The target is Programmed cell death protein 5 from Eumalacostraca.

Target sequence: MSGDKELADLRAQRMKELQGMQQQQQKQEEMQQQQQQAINSVLNQVLDQQARARLNTISIAKPERGRQLESVILQMATTGQLAGRLSEADLVALVERINAQTQKTTSVKFDRRRAAFDDDDDW

Starting minibinder: SNLYFPAGAGLKIPPEAMQLMFRMMVENAGYSKEEAFEQLAEIAKKNLSPEEYREAIRKMEEALAQ

All structures and outcomes described here are a model's predictions, unverified by measurement.

## Mutant 1: N2S

The starting design was the first template, the best design so far. N2S shortened a binder loop residue that grazed the target's A83. Predicted affinity was retained, and the template stayed. Serine grazed A83 too, suggesting that the amide mattered little. Elsewhere, the binder's L40 lost its packing against the target's T78, at no evident cost.

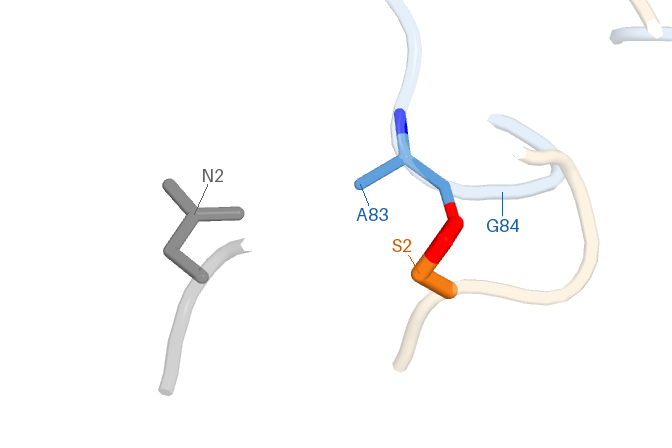
N2S near the target's A83 and G84, with the old side chain overlaid in gray, the new one in orange and target residues in blue. The close-ups each come from a single predicted structure, whose polar contacts are dashed; the text follows the consensus of the predictions, so the two can differ.

## Mutant 2: I13M

I13M replaced a branched binder loop residue that rested against the target's V42. The mutant was predicted to bind far less strongly than the template, and it could not be placed reliably on the target. Methionine is also hydrophobic, so the compact shape of isoleucine probably mattered.

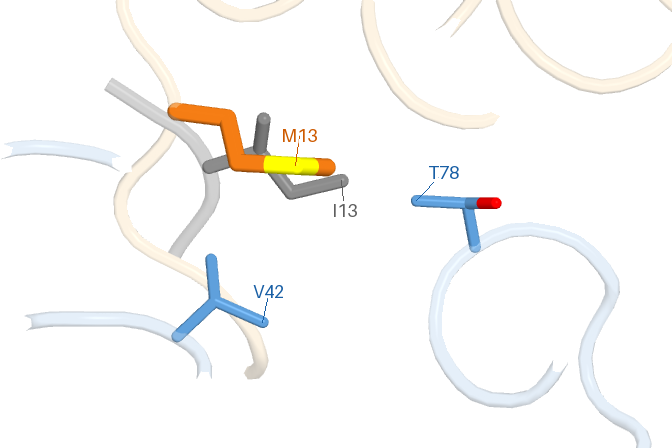
I13M beside the target's V42 and T78.

## Mutant 3: E16Y

In the binder's first helix, E16Y put an aromatic ring where glutamate had lightly touched the target's Q34, Q35 and A38. With this change, the modelled binder appeared to bind far less tightly. No dependable pose emerged. The rigid ring may have fitted poorly beside these glutamines.

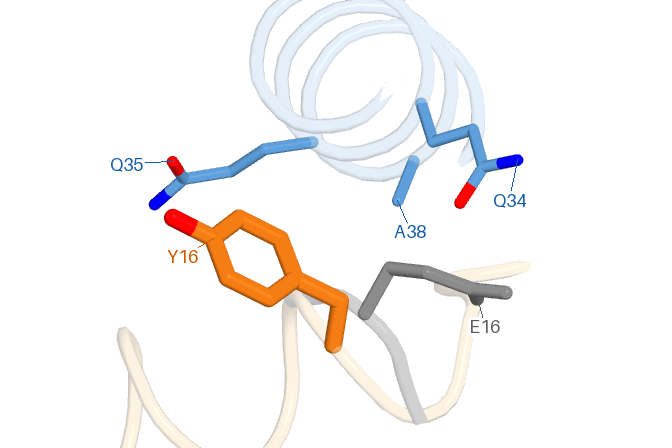
E16Y laid onto the template's pose, near the target's Q34, Q35 and A38.

## Mutant 4: E16I

E16I exchanged the same glutamate, with its light contacts around the target's Q34, for a branched hydrophobic residue. In the predictions, this mutant performed worse than the template, a milder loss than with tyrosine. Its placement was also uncertain. Both results suggested that a flexible, charged side chain suited this polar surface.

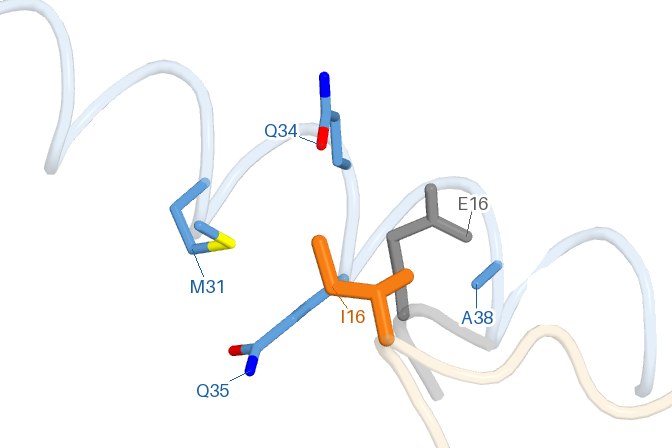
E16I with the target's M31, Q34, Q35 and A38.

## Mutant 5: Y4Q

Y4Q removed a binder loop ring that lay against the target's Q81. Computed affinity held at about the level of the template, which kept its tyrosine. Glutamine only brushed the target's A83, so the ring's packing seemed dispensable.

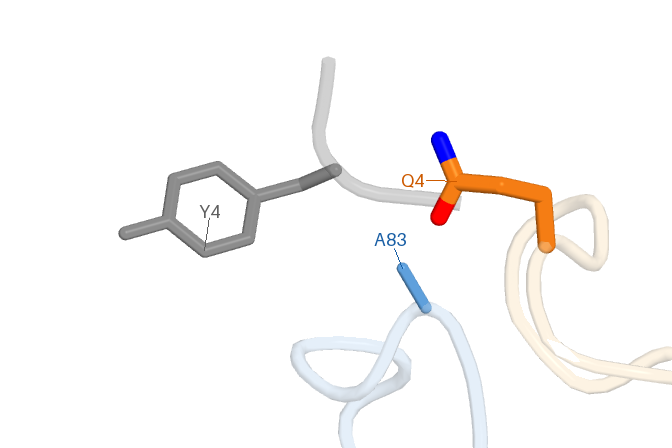
Y4Q near the target's A83, with the template laid onto the mutant's pose.

## Mutant 6: N28G

N28G deleted a side chain in the binder's first helix that skimmed the target's S71 and Q75. The mutant was predicted to bind about as strongly as the template and was not carried forward. Glycine stayed faintly in touch with Q75, while the binder's L40 stopped packing against the target's T78. Asparagine apparently contributed little in this template.

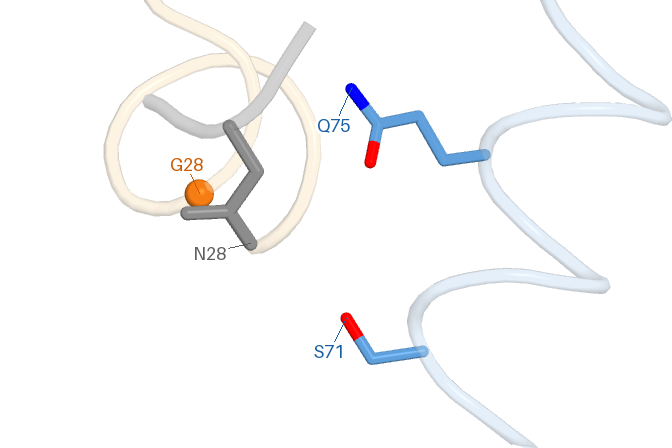
N28G opposite the target's S71 and Q75.

## Mutant 7: P14I

P14I replaced the loop proline just before the binder's first helix, which sat against the target's A38. In the model, the binder appeared to hold the target far less tightly, and its bound position was unresolved. Proline restricts the backbone, and it may have fixed the loop in a shape that isoleucine could not maintain.

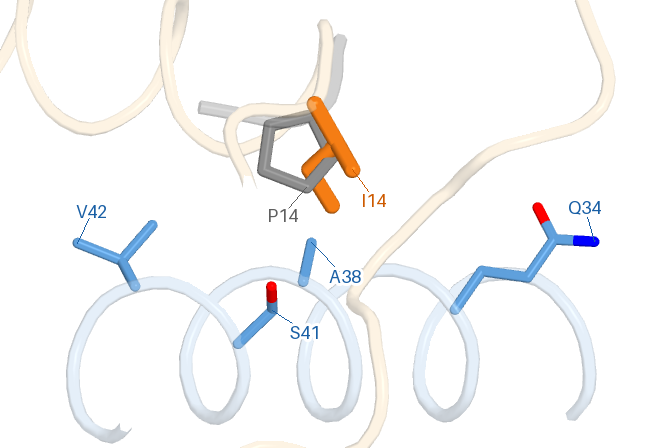
P14I laid onto the template's pose, with the target's Q34, A38, S41 and V42.

## Mutant 8: K12R

K12R kept the positive charge of a binder loop residue whose backbone was hydrogen-bonded to the target's Q45. The mutant performed better in the predictions and became the new template. Arginine made the same backbone bond, so the contacts did not explain the gain.

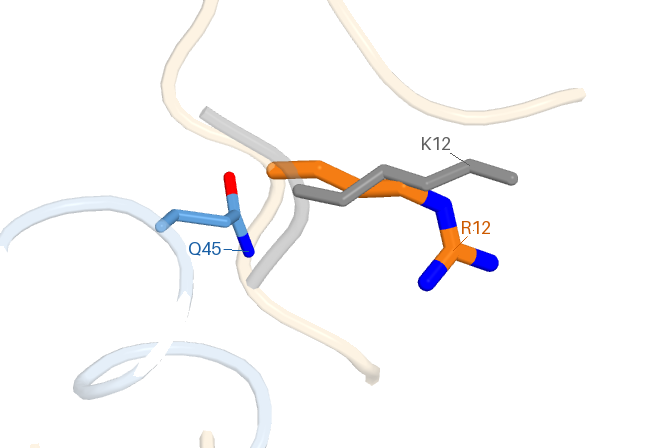
K12R beside the target's Q45.

## Mutant 9: P6L

On the template now carrying R12, P6L replaced a loop proline that had no consistent contact with the target. Predicted affinity diminished sharply, and no trustworthy pose was found. Lost contacts could not account for this, but the proline may have steadied the binder's long opening loop.

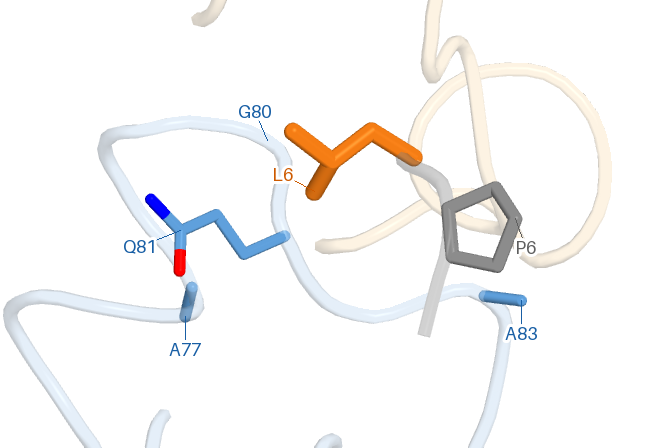
P6L laid onto the template's pose, near the target's A77, G80, Q81 and A83.

## Mutant 10: L11F

L11F enlarged a binder loop residue nestled against the target's Q45 and A77. The mutant was computed to bind far less strongly than the template. Its contacts could not be assigned with confidence, but a broad, flat ring may have been too bulky for the space that leucine filled.

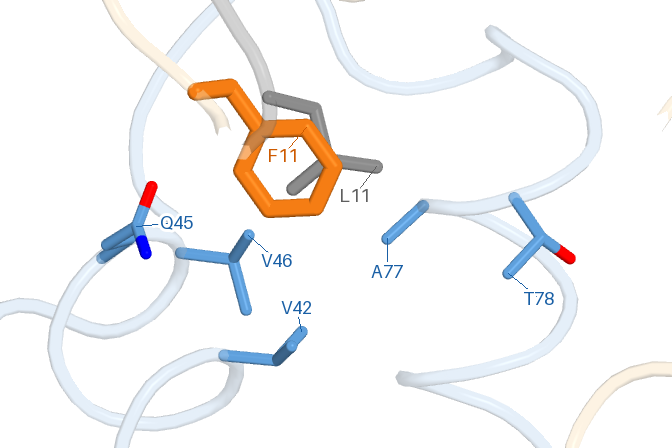
L11F among the target's V42, Q45, V46, A77 and T78.

## Mutant 11: L20F

L20F made the same exchange in the binder's first helix, where leucine leaned on the target's I39. With this change, the modelled binder appeared to bind more tightly, and F20 joined R12 in the template. Phenylalanine kept the I39 contact, and the binder's M24 gained packing against the target's Q75. Unlike position 11, this site probably had room for more hydrophobic surface.

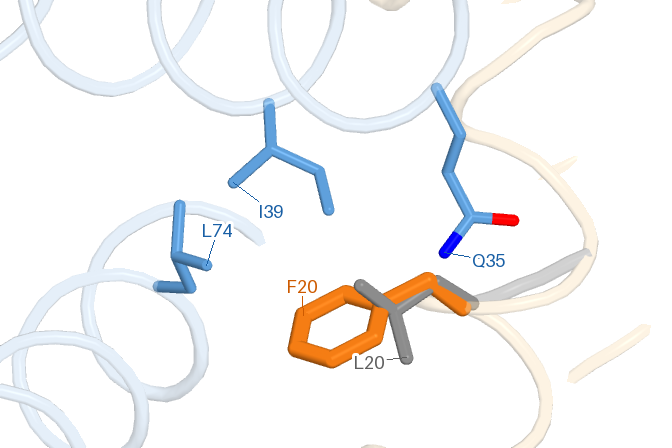
L20F with the target's Q35, I39 and L74.

## Mutant 12: K59M

K59M removed a charge from the binder's third helix, at a residue that only just reached the target's M31. The mutant's predicted performance was far worse than the template's, with no well-defined complex. So faint a contact did not explain so large a loss.

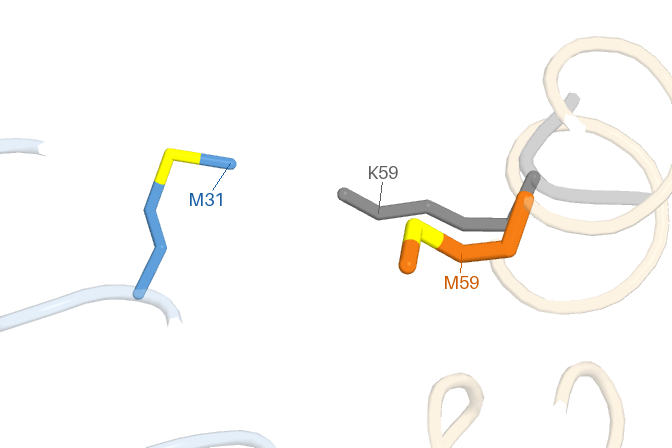
K59M laid onto the template's pose, near the target's M31.

## Mutant 13: R12N

R12N put a short, neutral amide at the binder loop position whose backbone bonded to the target's Q45. Computed affinity fell far below the template's, and the pose was unreliable. Asparagine has the same backbone groups as arginine, so the loss more likely reflected side-chain length, charge or an altered loop shape.

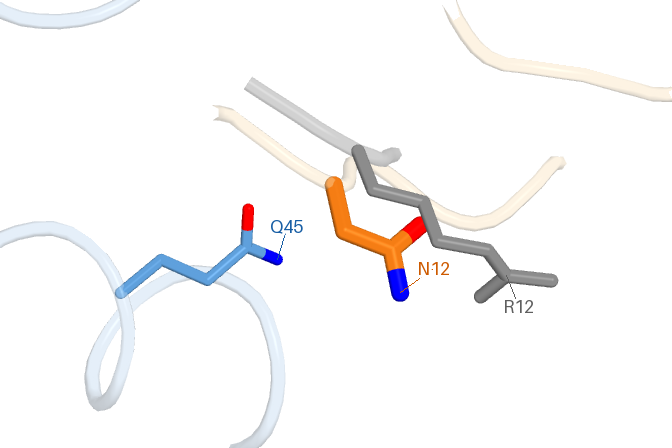
R12N laid onto the template's pose, beside the target's Q45.

## Mutant 14: R12S

R12S replaced that same arginine, next to the target's Q45, with a still smaller polar residue. The mutant was predicted to bind far less strongly than the template and again lacked a credible pose. With lysine workable and arginine better, the position seemed to prefer a long, positively charged side chain.

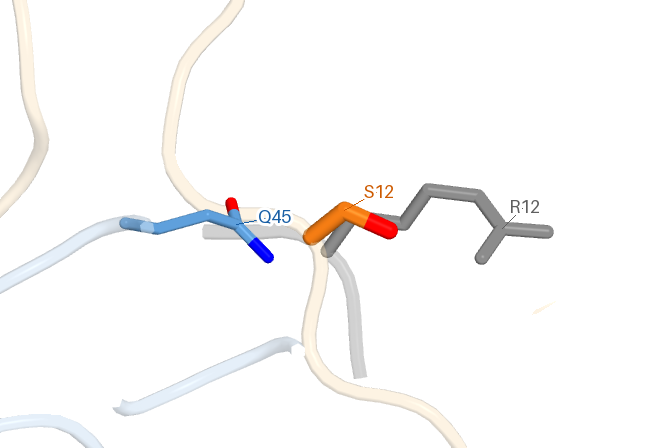
R12S beside the target's Q45.

## Mutant 15: L3Y

L3Y added a ring to the binder's opening loop, where leucine brushed the target's G80 and L82. In the model, the binder appeared to bind about as tightly, and the template was unchanged. Tyrosine grazed the target's L82, A83 and G84, and the binder's Y4 gained a backbone-to-backbone hydrogen bond with A83. Such a bond may add little when it merely replaces bonds to water.

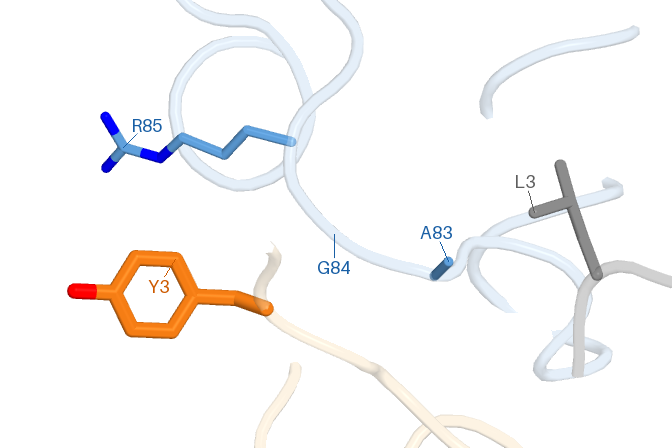
L3Y near the target's A83, G84 and R85, with the template laid onto the mutant's pose.

## Mutant 16: L11Y

L11Y placed a hydroxyl-bearing ring where the binder's loop leucine met the target's Q45 and A77. In the predictions, the mutant performed far worse than the template and could not be positioned with confidence. Phenylalanine had fared similarly, which pointed to the ring's bulk or shape as the likely problem.

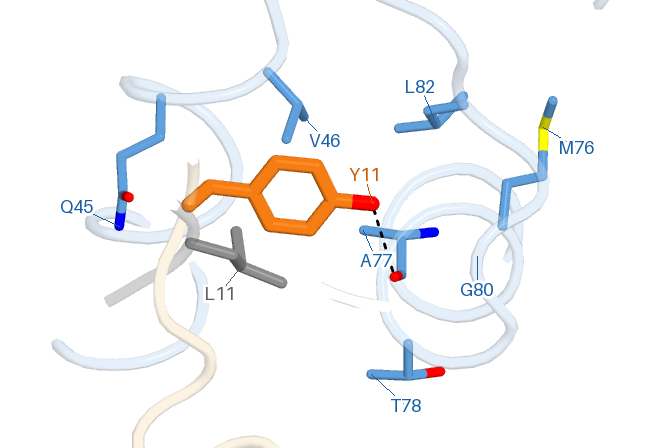
L11Y among target residues including Q45, V46, A77 and L82.

## Mutant 17: M24L

M24L introduced a branched side chain in the binder's first helix, where methionine pressed against the target's L74 and Q75. Predicted affinity improved over the template, and the change was kept. Leucine preserved those contacts and also packed against the target's S71. Being less flexible, it may have fitted this helical surface at a smaller entropic cost.

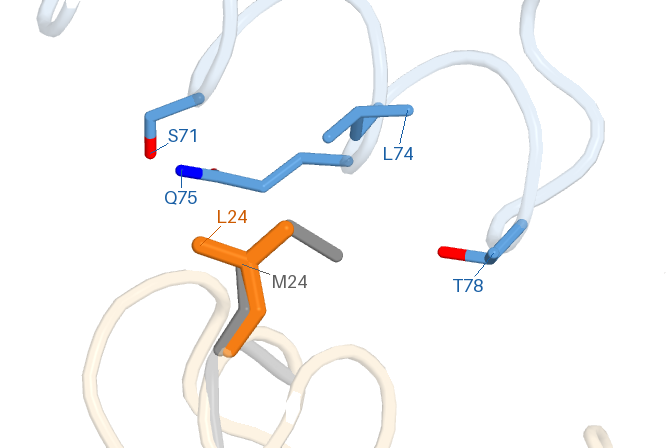
M24L facing the target's S71, L74, Q75 and T78.

## The resulting design

The best design overall combined K12R, L20F and M24L. It was predicted to bind far better than the start, and its interface was modelled with confidence.

Final sequence: SNLYFPAGAGLRIPPEAMQFMFRLMVENAGYSKEEAFEQLAEIAKKNLSPEEYREAIRKMEEALAQ

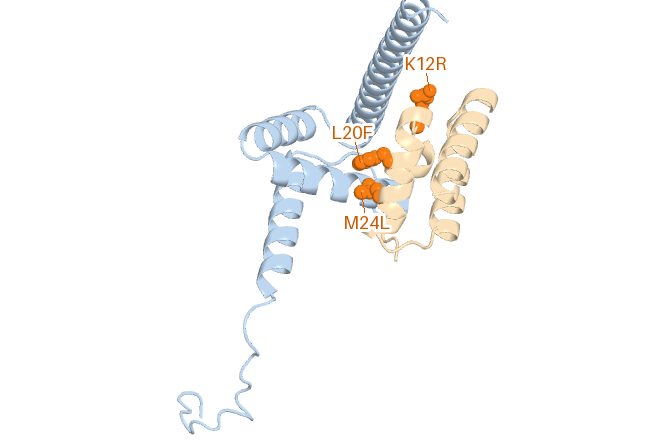
The whole final complex, with the target in pale blue, the binder in pale orange and the side chains changed by K12R, L20F and M24L as orange spheres.

## What the predictions favored

The predictions favored a binder that covered the target's helical surfaces with closely fitted hydrophobic side chains. In the binder's loop, L11 met the target's V42, Q45 and A77, while I13 met V42 and P14 met A38. This stretch did best with leucine at 11, isoleucine at 13, proline at 14 and arginine at 12, where the backbone bonded to the target's Q45.

The binder's first helix did best with an aromatic F20 against the target's I39 and L74, and a branched L24 against the target's S71, L74 and Q75. The binder's A17, M21, M25, A29 and Y31 added packing, and its Q39 hydrogen-bonded to the backbone of the target's T78, though none of these was varied. Binder positions 2, 3, 4 and 28 tolerated the changes tried without benefit.

The binder changes that the predictions disfavored were aromatic rings at 11, short neutral residues at 12, methionine at 13 or 59, tyrosine or isoleucine in place of E16, and loss of the proline at 6 or 14.